Mutating a minibinder against a MerR family regulator from Priestia

The surface covered on the target, a MerR family transcriptional regulator from Priestia, combined a patch of aromatic and aliphatic side chains with an acidic stretch of loop and strand. A 64-residue helical minibinder lay across it, making contact mainly through its second helix and the loop that followed. All structures and binding effects described here were predicted by computation; none was measured in a laboratory.

Target sequence, possibly a single domain: MNTVNQFIDVSYHREKDGFEERKKVAKSIMDKELYEQFYPSEKFVYGDSYASVPNDLQLYVQQYDGGQEEVEVIAEFTNHLVIKDENVDDQTHDIIKVSLRKEENKWVVYSIEE

Starting binder sequence: SLLEEVSKNYKELEKKLPEKDFEEFYEIYKKYMHKAFKHPGKKDDFLEEAISIQKKLLKEADNN

Each step was made on, and compared with, the current lead, initially the starting binder. Mutations were carried forward only when the variant ranked higher.

1. L3Y and K38I were made together. Binder L3, in the first helix, had rested against target Y46 and Y50, while K38, in the second, touched target Y12 and formed a salt bridge with D94. The variant ranked lower. Y3 found no stable partner, and I38 met target Y12 and F38 and bonded through its backbone to R14. Binder H34 also shifted toward target N79. Losing either the aromatic contacts at position 3 or the salt bridge may have been responsible.

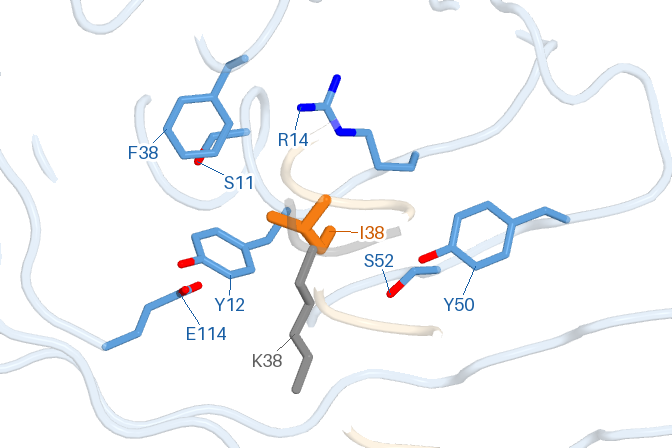
K38I near target Y12, R14 and F38, with the old side chain gray, the new one orange and target residues blue. In every panel, a dashed line is a polar contact in that particular model; the text counts only contacts that most of the models share.

2. H39Y replaced a binder loop residue that hydrogen-bonded to target E114. The ranking was essentially unchanged. Tyrosine kept that bond and binder K38 gained a salt bridge to E114, but contacts with target V88 and Q37 disappeared, perhaps offsetting the gain.

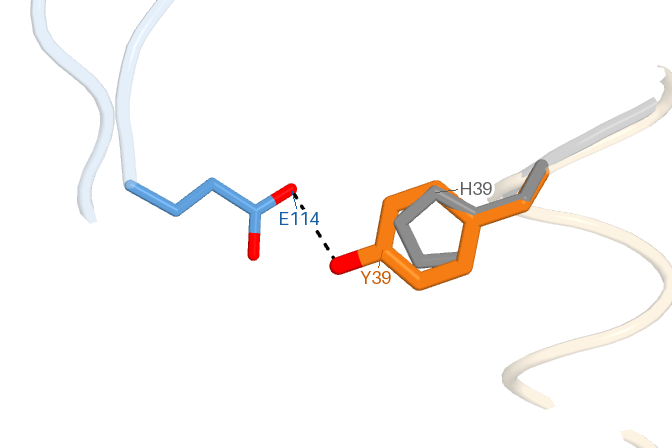
H39Y beside target E114.

3. P40I changed the binder's loop proline, which nestled against R14, F38 and the target's own P40. This design ranked far lower and could not be placed reliably on the target. Proline restricts its backbone, so it may have held the loop in a shape that fitted this surface.

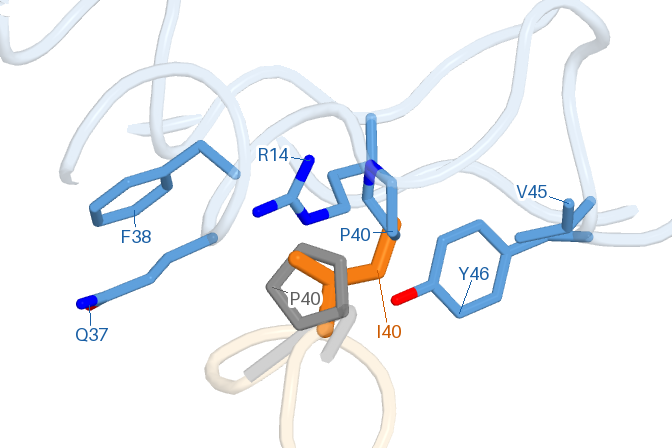
Binder P40I among target R14, F38 and P40.

4. F37W enlarged a second-helix residue that sat among target R14, Y46, Y50, S52 and L81, with its backbone hydrogen-bonded to R14. It ranked lower. Tryptophan made the same contacts, so these did not explain the decline, though its bulk may have been awkward to accommodate.

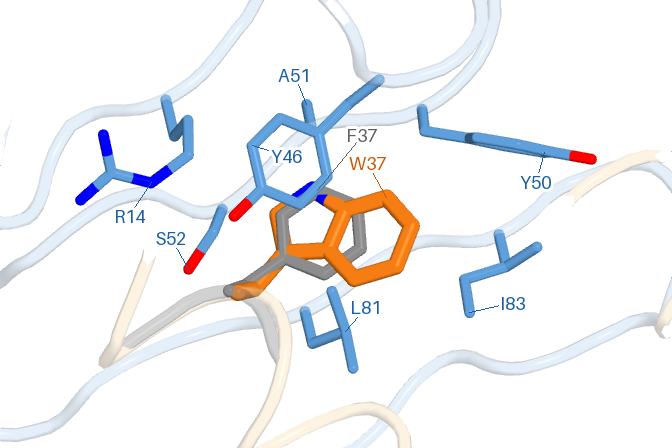
F37W among target R14, Y46, Y50, S52 and L81.

5. Y10H, at a first-helix residue lying against target E86, was paired with F37S, which removed the ring beside target Y46 and Y50. The pair ranked about level with the current lead. H10 only grazed E86, while S37 kept the R14 backbone bond and Y50 contact and added a hydrogen bond to target S52. The backbone of binder M33 also bonded to Y50. New polar interactions may have compensated for lost packing.

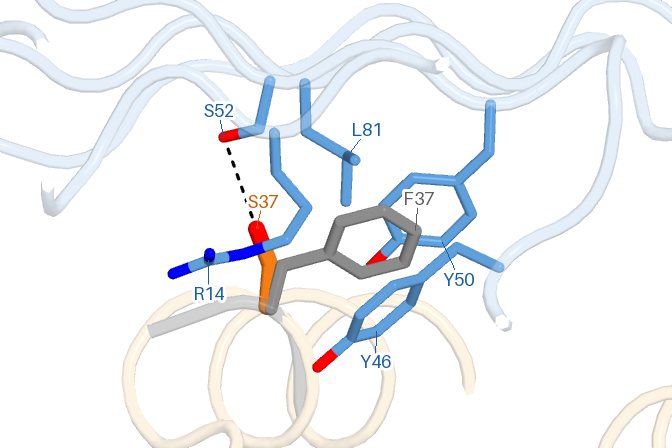
F37S with target R14, Y46, Y50 and S52.

6. Y10F removed the hydroxyl from the binder ring beside target E86, and H34R replaced a second-helix histidine that touched target L81, D90, Q91 and T92 and hydrogen-bonded to D90. The ranking hardly moved. F10 still lay against E86, while R34 kept the T92 contact and formed a salt bridge with D90, apparently an even trade for histidine's broader fit.

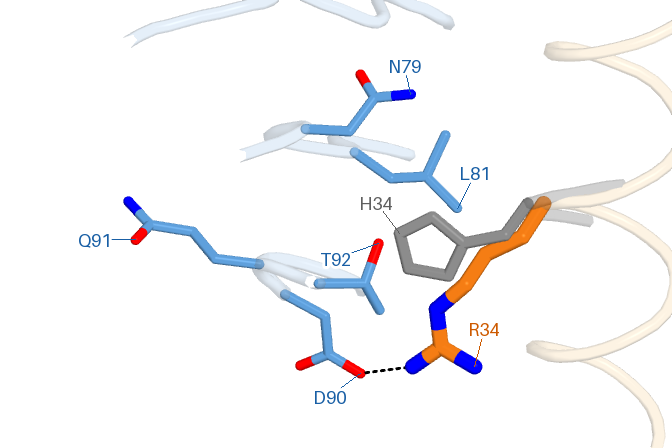
H34R near target L81, D90, Q91 and T92.

7. L17M altered a binder loop residue with no lasting target contact, and Y26K replaced a second-helix ring resting on target V88. The variant ranked about the same. M17 remained uninvolved and K26 merely brushed target N87, suggesting that the ring at position 26 was dispensable.

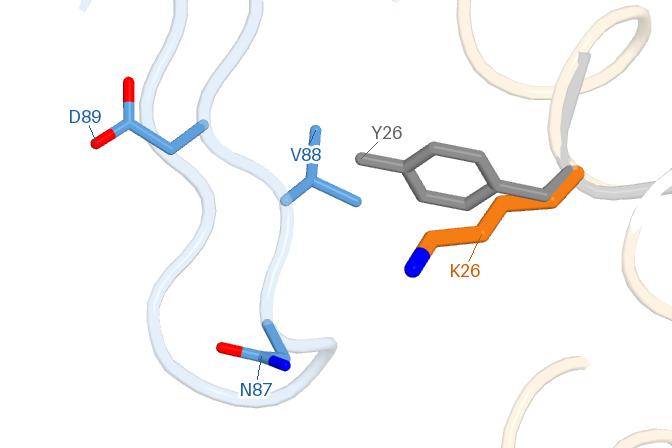
Y26K beside target N87, V88 and D89.

8. A36K and K38R both changed the end of the binder's second helix, where the A36 backbone bonded to target Y46 and K38 engaged target Y12 and D94. Together they ranked far lower, and no dependable binding arrangement emerged. A long lysine may have crowded Y46, or arginine's broad charged group may have fitted poorly; the step could not separate these possibilities.

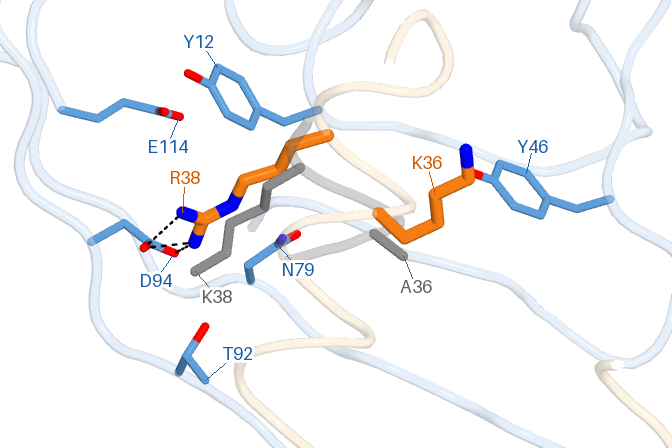
A36K and K38R with target Y12, Y46, D94 and E114.

9. K30Y replaced a second-helix lysine that lay against target D90 and formed a salt bridge with it. The design ranked lower. Tyrosine reached target L81, V88 and D90, but binder L3, Y10 and Y26 each lost some packing. The added nonpolar contact probably failed to repay these losses and the missing charge pair.

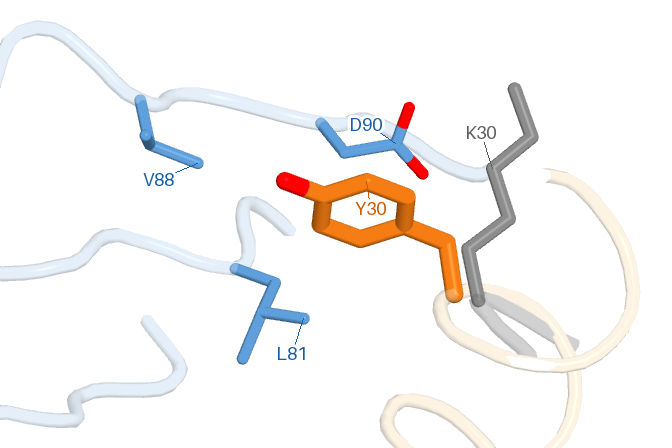
K30Y near target L81, V88 and D90.

10. F37Y added a hydroxyl to the binder ring seated among target R14, Y46, Y50, S52 and L81. A lower ranking followed. Tyrosine retained those contacts and also reached target A51, so lost contact was not the explanation. As with tryptophan, a side chain larger than phenylalanine may have strained the fit.

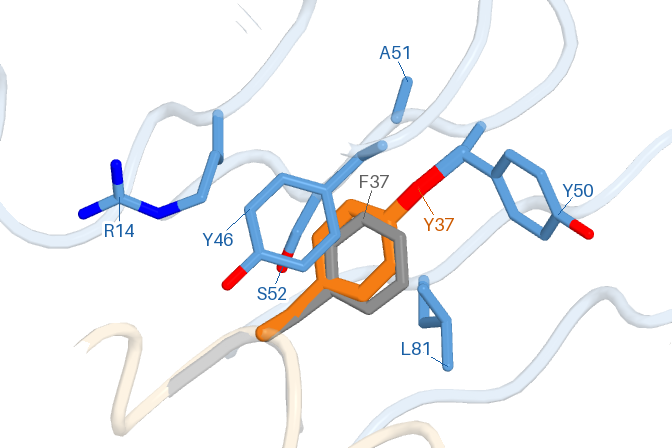
F37Y among target R14, Y46, Y50, A51 and S52.

11. K11G removed a first-helix side chain that only skimmed target D85. The variant ranked alongside the current lead. Glycine made no persistent target contact, and the lysine had presumably contributed little at this edge of the interface.

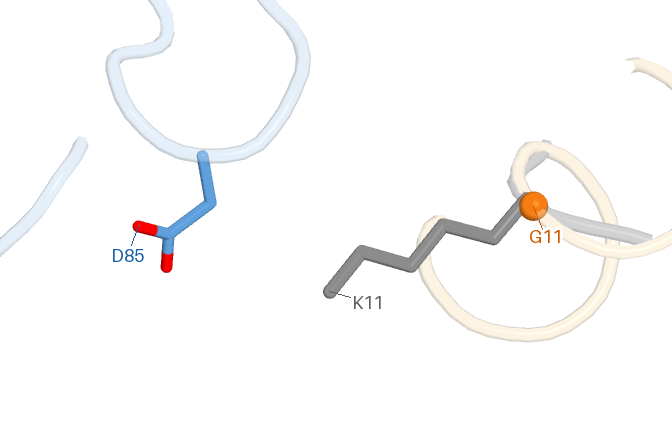
K11G beside target D85.

12. L3E and K30E introduced acids where binder L3 had touched target Y46 and Y50 and binder K30 had paired with target D90. The result ranked far lower, with no convincing placement on the target. Either mutation could have been costly, since one put a charge against aromatic rings and the other set like charges face to face.

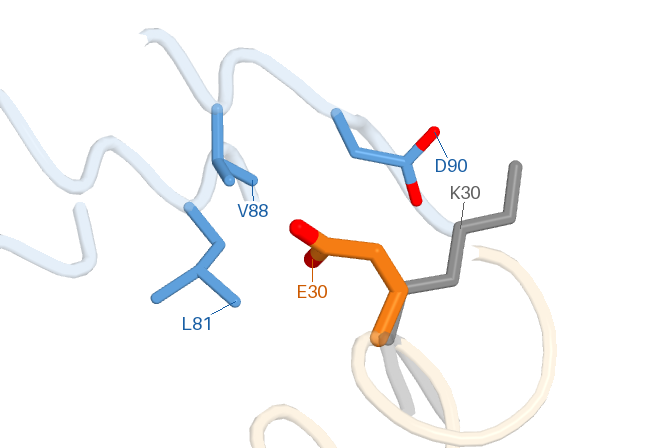
K30E overlaid on the earlier design's pose, with target L81, V88 and D90.

13. Y10R exchanged the binder tyrosine lying against target E86 for arginine. It made no appreciable difference to the ranking. R10 formed a salt bridge with E86, while binder Y26 lost contact with target V88. An exposed charge pair competes with water and may have offered no more than the ring did.

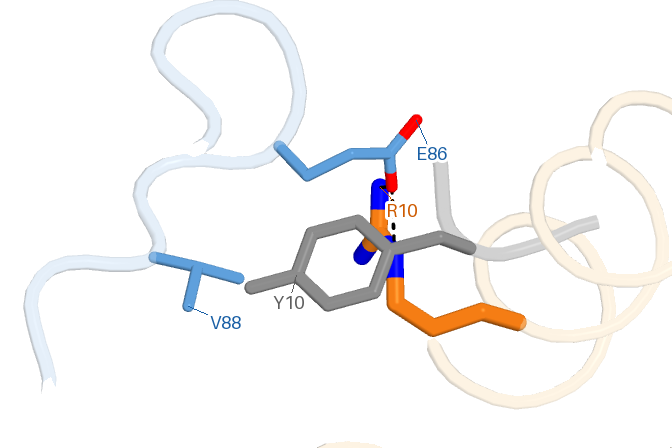
Y10R with target E86 and V88.

14. L3I reshaped the binder side chain against target Y46 and Y50, and G41A added a methyl group to a loop residue whose backbone bonded to that of target Q37. This variant ranked higher and became the current lead, carrying both mutations forward. I3 kept its aromatic partners, A41 preserved the bond while also pressing against Q37, and binder Y10 gained contact with target V88. A snugger fit or a less flexible loop could have helped, although neither mutation was tested alone.

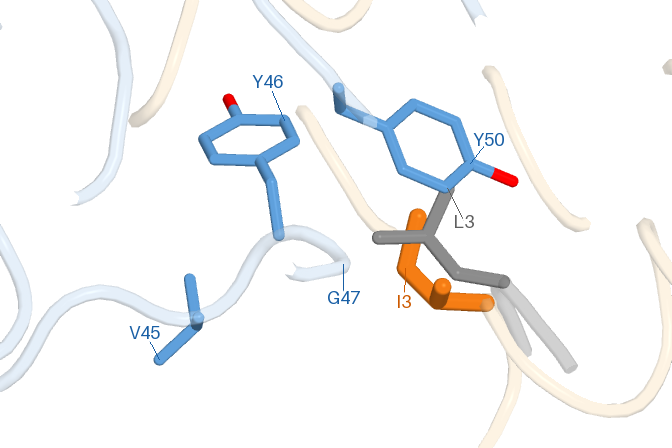
L3I near target V45, Y46, G47 and Y50.

15. F37L replaced the binder ring that contacted target R14, Y46, Y50, S52 and L81. The design ranked higher, and L37 joined I3 and A41 in the current lead. Leucine kept the R14 backbone bond and all those neighbors except L81, while binder H34 lost its packing against target D90. Added contact therefore did not explain the gain. A smaller hydrophobic group probably sat more comfortably here, consistent with the poorer results for tryptophan and tyrosine and the tolerance of serine.

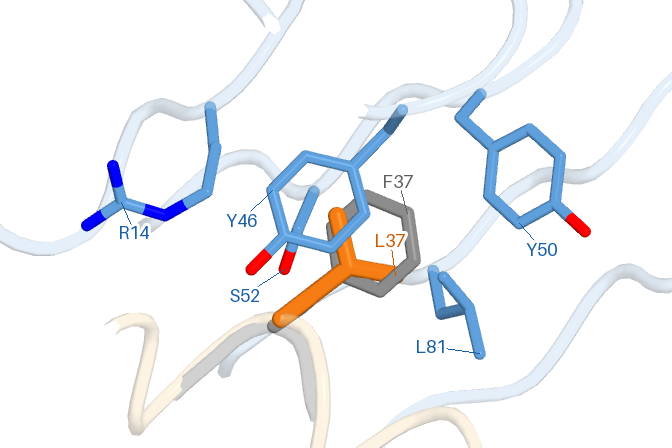
F37L among target R14, Y46, Y50, S52 and L81.

16. S7E changed a first-helix serine that by now made only glancing contact with target E86, and P40V replaced the binder proline against target R14, F38 and P40. The pair ranked far lower, and its position on the target was uncertain. The result echoed P40I and pointed toward loss of proline, though repulsion between binder E7 and target E86 could also have contributed.

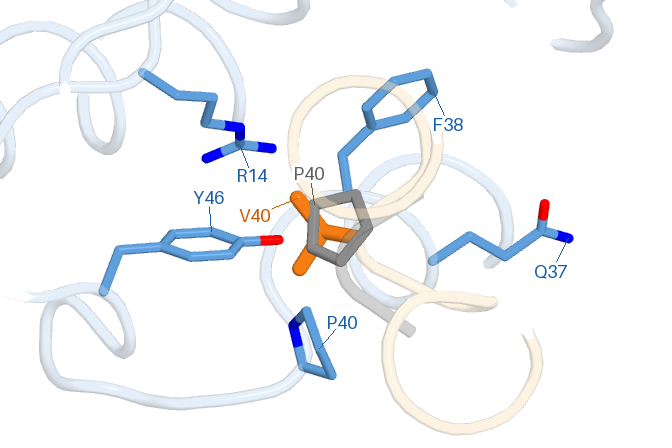
Binder P40V among target R14, F38 and P40.

17. Y26N put a small amide in place of the second-helix ring resting on target V88. It ranked higher and was kept. N26 hydrogen-bonded to the backbone of target N87, and binder Y10 moved its hydrogen bond from the target's E86 backbone to that of N87. Binder Y29 and K30 now reached V88. The shorter polar side chain seemingly let this target loop settle against the helix.

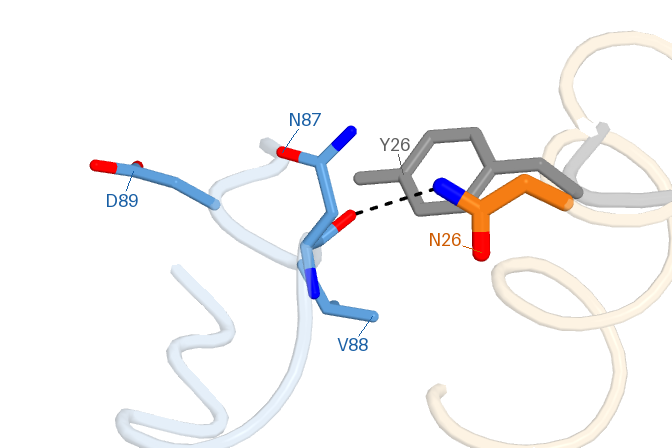
Y26N beside target N87, V88 and D89.

The best design overall carried L3I, Y26N, F37L and G41A. It ranked far higher than the starting binder, and its interface was predicted with confidence.

Final binder sequence: SLIEEVSKNYKELEKKLPEKDFEEFNEIYKKYMHKALKHPAKKDDFLEEAISIQKKLLKEADNN

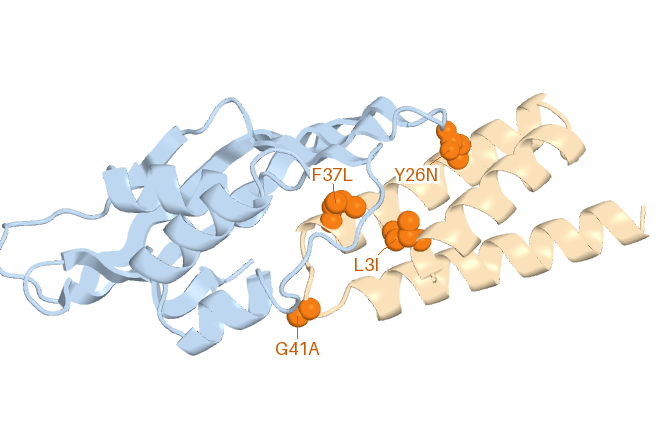
The final complex, with the target pale blue, the binder pale orange and the side chains that differ from the start shown as orange spheres.

Against the aromatic patch at target Y46 and Y50, the predictions favored moderately sized aliphatic side chains: leucine at binder position 37 and isoleucine at position 3, the latter tested only with G41A. In the binder loop they favored P40 against target R14, F38 and P40, followed by a small residue that preserved the backbone bond to target Q37. Backbone bonds from binder A36 and L37 to target Y46 and R14, respectively, completed this region.

Along the acidic side, the favored design kept lysines at binder positions 30 and 38, paired with target D90 and D94, and a hydrogen-bond donor at position 34 facing D90. A short amide at position 26 suited the target's N87 backbone, while binder positions 10, 11 and 39 tolerated the substitutions tried. The predictions argued against replacing binder P40, removing the positive charge at position 30 or exceeding phenylalanine's size at position 37. Less certainly, because the mutations came in pairs, they also disfavored tyrosine or glutamate at position 3, glutamate at 7, lysine at 36 and replacement of K38.